Interviewer: Which surface of the target does the binder cover?

Designer: Mainly a helical face of the bacterial regulatory protein GemA, where methionines and aromatic side chains lie among charged residues. Every structure and binding outcome here is a computed prediction, not a measurement.

Interviewer: The target's sequence is: MNAATIPGTTFPFPVHERKGPPPIRSDAQAKQRRGLLAKIHIAWKEMGLNEGEREMMLRAFKVSTAADLTLQQLEDLVKLLKHYGWKPVKTRRPAGRAEHIKALRARCLELAGEIRNGEKRLAGLAERICGTGQLAWCRDAGKLERLLAVLGKIKETESATT

The starting design, a 91-residue minibinder, is: MSSEEESERRVEEVPPLIEELAEKLEAARAAGDEASLTVDPVKLSPDEYEVRIVLRTRRGVEEYVYYFTSSQFGLFLRMFFRLLRELERRR

What about L to M at position 77, in the binder's second helix? The leucine rests against target M57 and Y84.

Designer: Predicted binding is essentially unchanged, so leucine stays. Methionine keeps both contacts and adds target M56 as the pose shifts. Another flexible hydrophobic side chain apparently serves equally well.

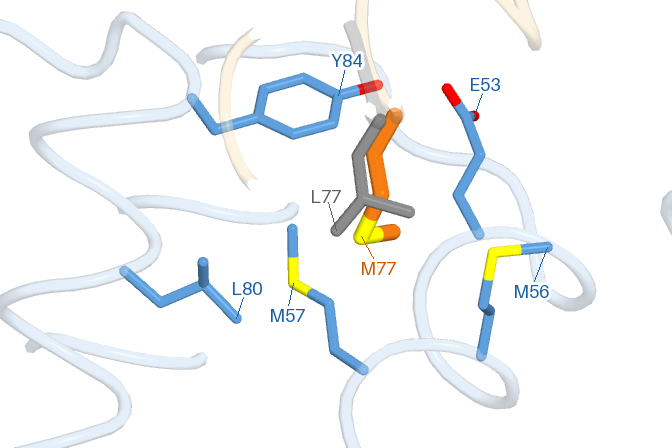
L to M at position 77 near target M56, M57 and Y84, with the old side chain gray, the new one orange and target residues blue. In every panel, a dashed line is a polar contact in that particular model; only those that persist from model to model count as bonds in the text.

Interviewer: And replacing that leucine with a polar residue, L to N at position 77?

Designer: This candidate is predicted to impair binding, and no reliable pose emerges. Asparagine's amide probably suits the nonpolar patch less well than leucine or methionine.

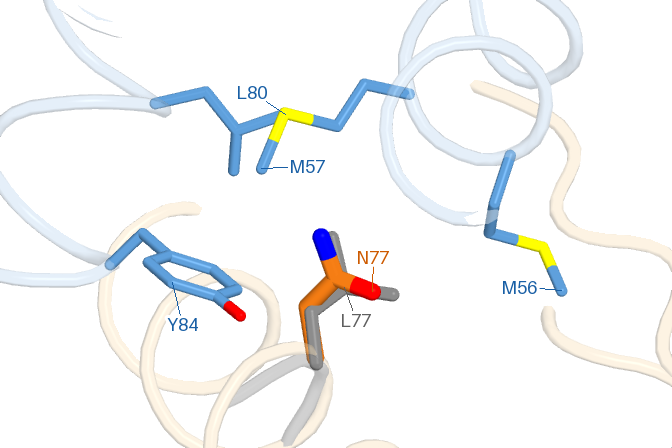
L to N at position 77, overlaid on the earlier pose near target M57 and Y84.

Interviewer: Binder P41, in the first strand, touches target M56, R59 and A60. What does P to D at position 41 do?

Designer: It is predicted to impair binding, leaving the binder's placement uncertain. Aspartate might pair with target R59, but losing proline's rigidity and nonpolar ring probably matters more.

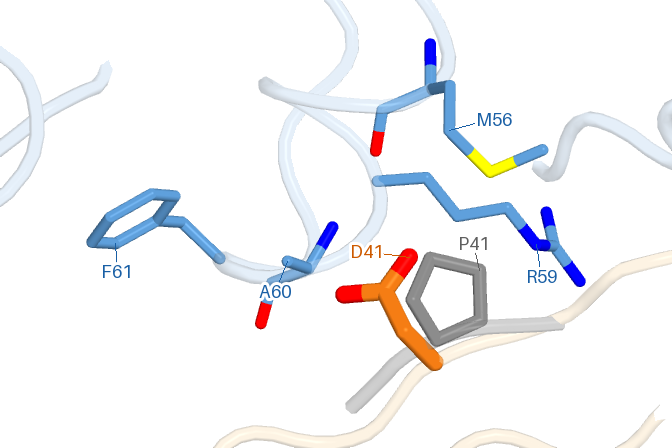
P to D at position 41, overlaid on the earlier pose near target M56, R59 and A60.

Interviewer: What about E to R at position 20? This first-helix glutamate has no consistent target contact.

Designer: The mutation is predicted to improve binding, and the candidate becomes the working design. Arginine makes no consistent contact either, so the interface doesn't explain the gain.

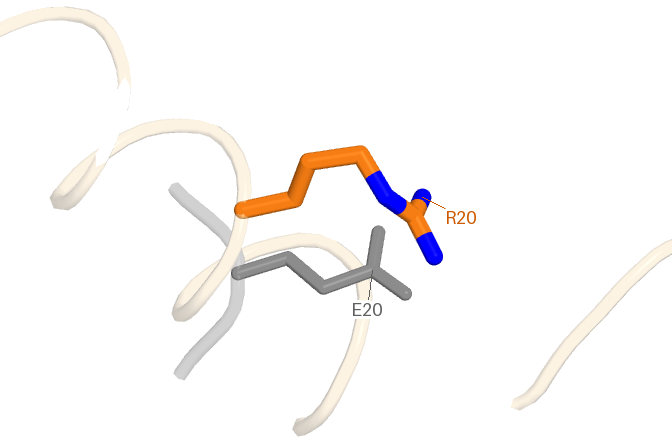
E to R at position 20, with no target residue close enough to show.

Interviewer: In the binder's second strand, Y49 lies against target A60. How does Y to Q at position 49 fare?

Designer: It is predicted to impair binding severely, with no dependable pose. Glutamine likely cannot cover the small alanine as a broad ring does.

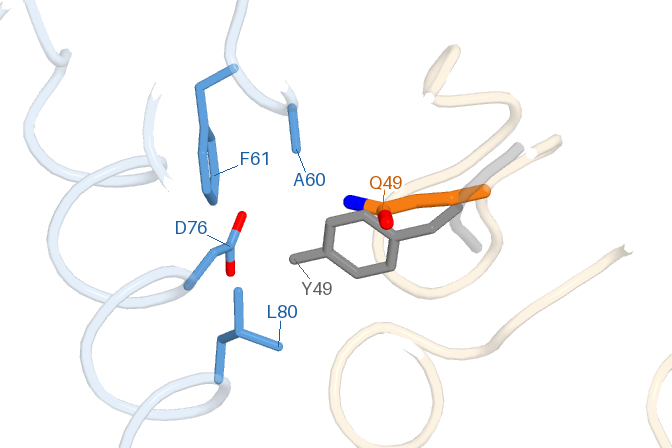
Y to Q at position 49, overlaid on the earlier pose near target A60 and F61.

Interviewer: Binder R78, in the second helix, leans on target Y84 and hydrogen-bonds to its backbone. What about R to E at position 78?

Designer: The charge reversal is predicted to impair binding greatly, and the pose becomes uncertain. Glutamate cannot donate that hydrogen bond, which may contribute.

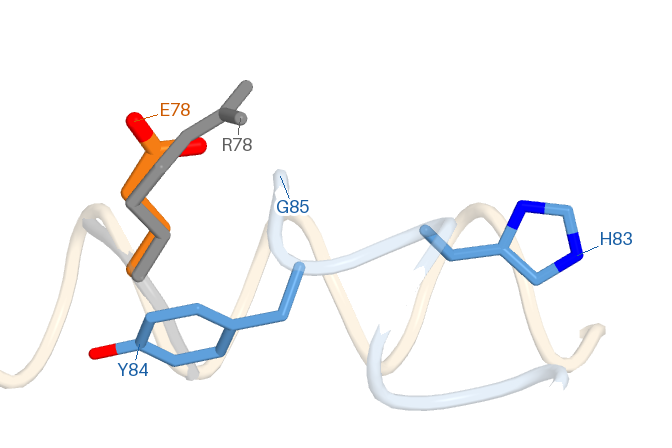
R to E at position 78, overlaid on the earlier pose near target H83, Y84 and G85.

Interviewer: Further along that helix, binder L84 has no regular target partner. What comes of L to F at position 84?

Designer: No real change in binding is predicted, so it isn't kept. Phenylalanine reaches target T5 and I6, but binder R78 loses its hydrogen bond and binder F81 loses contact with target G52. The gains and losses may cancel.

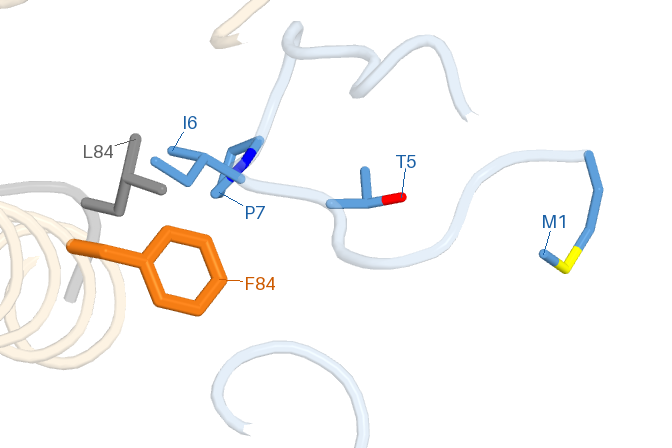
L to F at position 84 near target T5, I6 and P7.

Interviewer: Binder G74, also in the second helix, only grazes target L80, H83 and Y84. What about G to A at position 74?

Designer: Alanine is predicted to improve binding, and joins R20 in the working design. The pose shifts, and the alanine sits against target H83 and Y84. Its methyl group plausibly fills a small gap while steadying the helix.

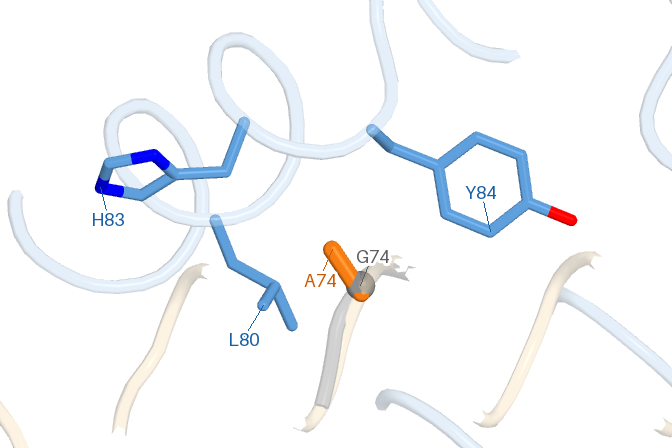
G to A at position 74 near target L80, H83 and Y84, with the old binder overlaid on the new pose.

Interviewer: And L to F at position 37, where the first-strand leucine makes no lasting target contact?

Designer: Binding is predicted to stay about level, and leucine remains. The ring finds no lasting partner either, which probably explains why.

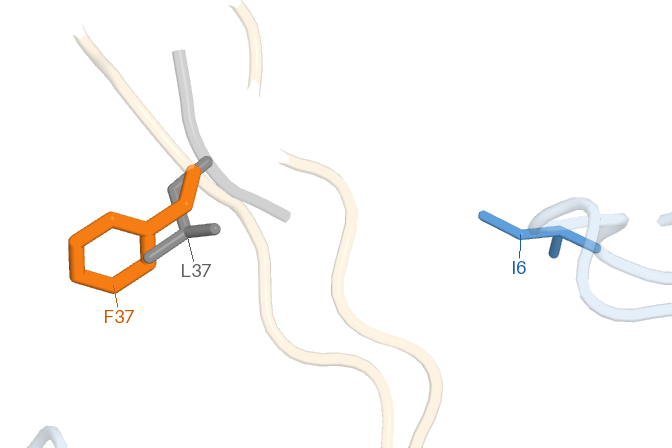
L to F at position 37 near target I6.

Interviewer: In the current working design, binder R78 still leans on target Y84, without the hydrogen bond. What does R to E at position 78 do here?

Designer: Again it is predicted to impair binding greatly, with no trustworthy pose. So that bond can't be the whole explanation; arginine's length or positive charge probably counts too.

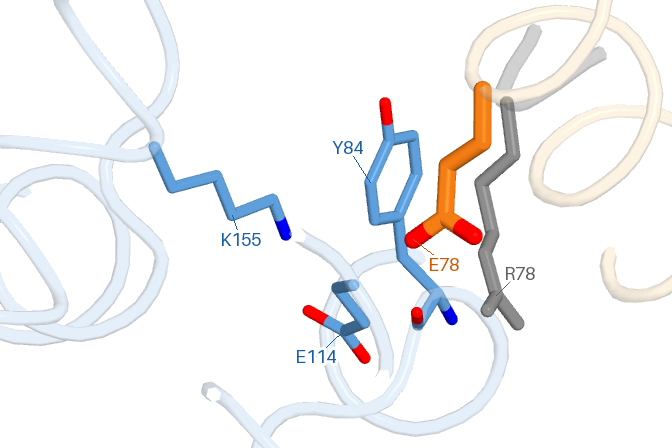
R to E at position 78, overlaid on the earlier pose near target Y84, E114 and K155.

Interviewer: Binder F80, in the second helix, just brushes target M56. What about F to N at position 80?

Designer: That is predicted to impair binding sharply, and no clear pose results. So slight a contact hardly explains it. The ring may support the binder's own fold.

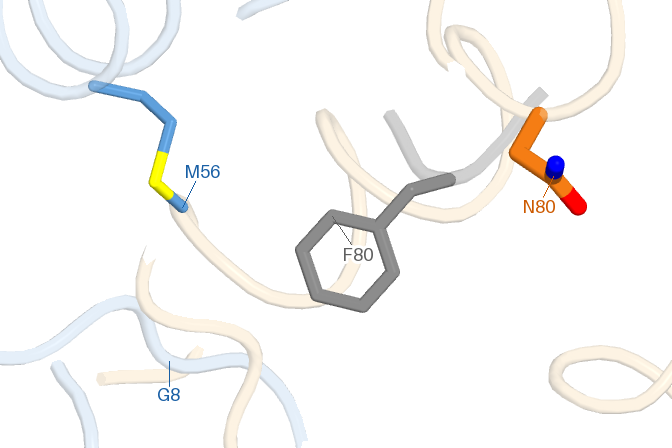
F to N at position 80, overlaid on the earlier pose near target G8 and M56.

Interviewer: Binder A74 sits against target H83 and Y84. How does A to Q at position 74 compare?

Designer: Glutamine is predicted to impair binding heavily, leaving the pose unresolved. The space seems to admit a methyl group but not a long polar side chain.

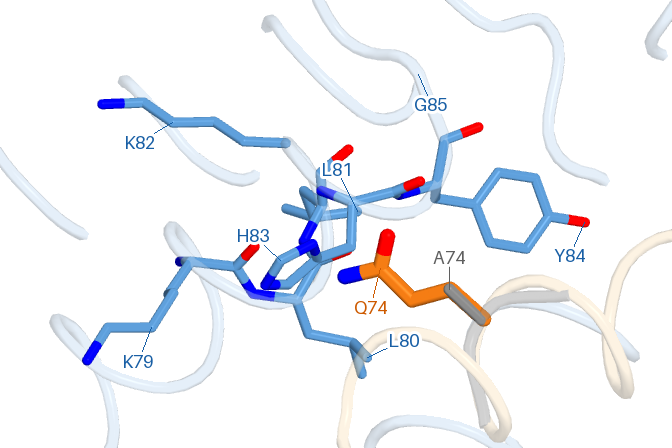
A to Q at position 74, overlaid on the earlier pose near target L80, H83 and Y84.

Interviewer: Binder R85, in the second helix, began with a salt bridge to target E53 and now touches target S159. What about R to I at position 85?

Designer: It too is predicted to impair binding greatly, without a settled pose. Isoleucine lacks arginine's reach and charge, which likely matter beside an acidic part of the target.

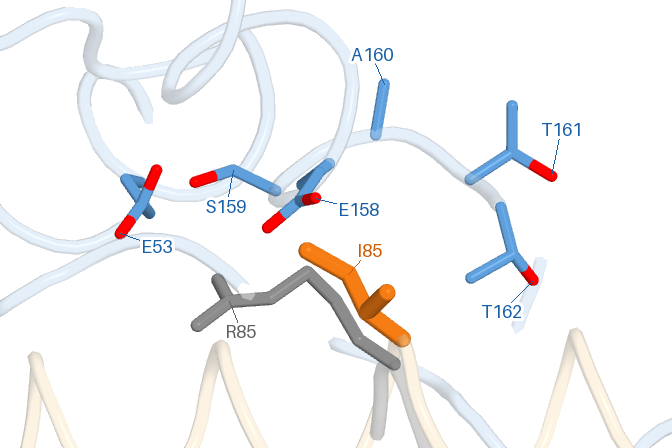
R to I at position 85, overlaid on the earlier pose near target E53, E158 and S159.

Interviewer: Early in that helix, binder S71 touches target H83. What follows from S to A at position 71?

Designer: The mutation is predicted to impair binding. Alanine still meets the histidine, but the pose shifts. Serine's hydroxyl may offer a polar interaction that alanine cannot.

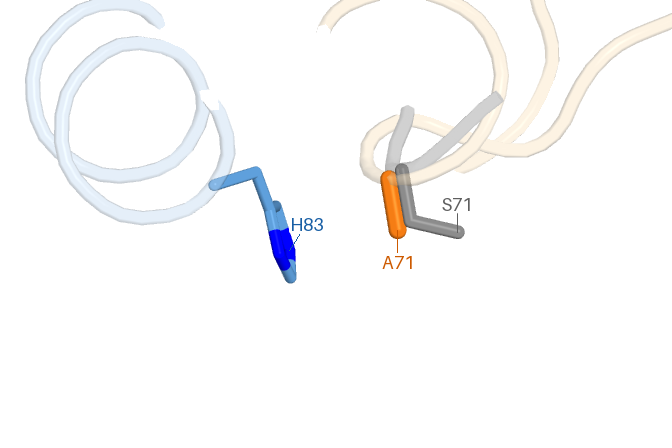
S to A at position 71 near target H83.

Interviewer: Its neighbor, binder S70, also touches target H83. What about S to L at position 70?

Designer: Leucine is predicted to improve binding greatly, and enters the working design. In a shifted pose it contacts target K79, L80 and H83, while binder S71 trades its packing against that histidine for a hydrogen bond. Leucine probably extends the hydrophobic interface over target L80 and the lysine's carbon chain.

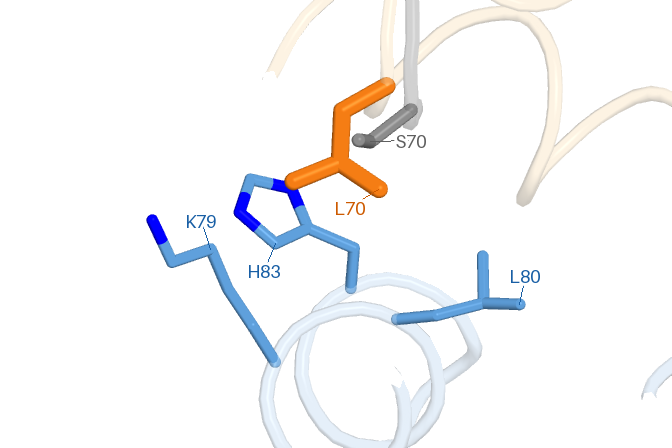
S to L at position 70 near target K79, L80 and H83.

Interviewer: Binder R78 still rests on target Y84. What does R to L at position 78 do?

Designer: It is predicted to impair binding severely. Leucine keeps the tyrosine contact, though the pose moves. Together with the glutamate results, this suggests that arginine's long, positively charged side chain supplies more than simple packing.

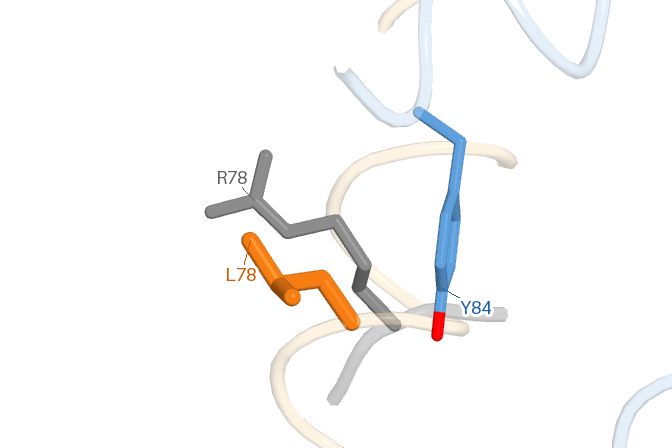
R to L at position 78 near target Y84.

Interviewer: Binder F81, in the same helix, spans target L49, E53, M56 and Y84. What about F to I at position 81?

Designer: This candidate is predicted to impair binding greatly. Isoleucine keeps only target E53 and Y84, the pose shifts, and binder V39 and P41 both lose target M56. The broad ring apparently helps seat the first strand as well.

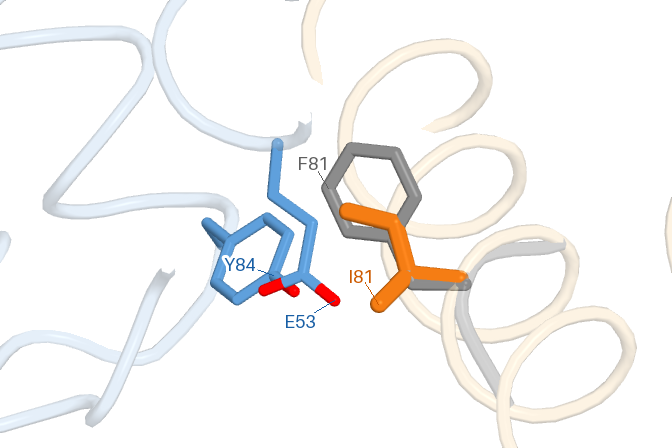
F to I at position 81 near target E53 and Y84, with the old binder overlaid on the new pose.

Interviewer: Which design comes out best overall?

Designer: The one combining E to R at position 20, G to A at position 74 and S to L at position 70. It is predicted to improve binding greatly over the start, with a confidently modelled interface.

Its sequence is: MSSEEESERRVEEVPPLIERLAEKLEAARAAGDEASLTVDPVKLSPDEYEVRIVLRTRRGVEEYVYYFTLSQFALFLRMFFRLLRELERRR

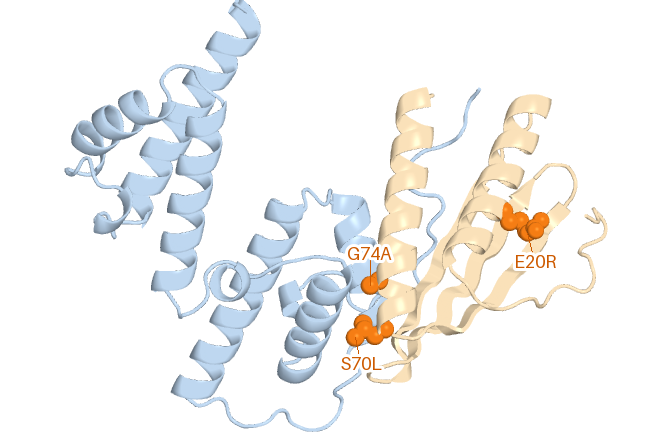
The final complex, with the target pale blue, the binder pale orange and side chains that differ from the start as orange spheres.

Interviewer: So what does this target want from a binder?

Designer: The predictions favor a largely hydrophobic helix across target M56, M57, L80, H83 and Y84. On the binder, that means leucine at 70, a small alanine at 74, leucine or methionine at 77 and an aromatic ring at 81. Binder P41 and Y49 cover target A60, and binder F80 is worth keeping despite little contact.

Around these, the predictions favor binder S71 hydrogen-bonding to target H83, binder R78 against target Y84, and binder R85 pairing with target E53 and the backbone of target G48. Binder K43 bonds to target D76 and the backbone of target A60, though no candidate tests it.

They disfavor polar replacements at binder positions 41, 49, 77 and 80, a long polar side chain at 74, a smaller one at 81, and giving up the serine at 71 or the arginines at 78 and 85.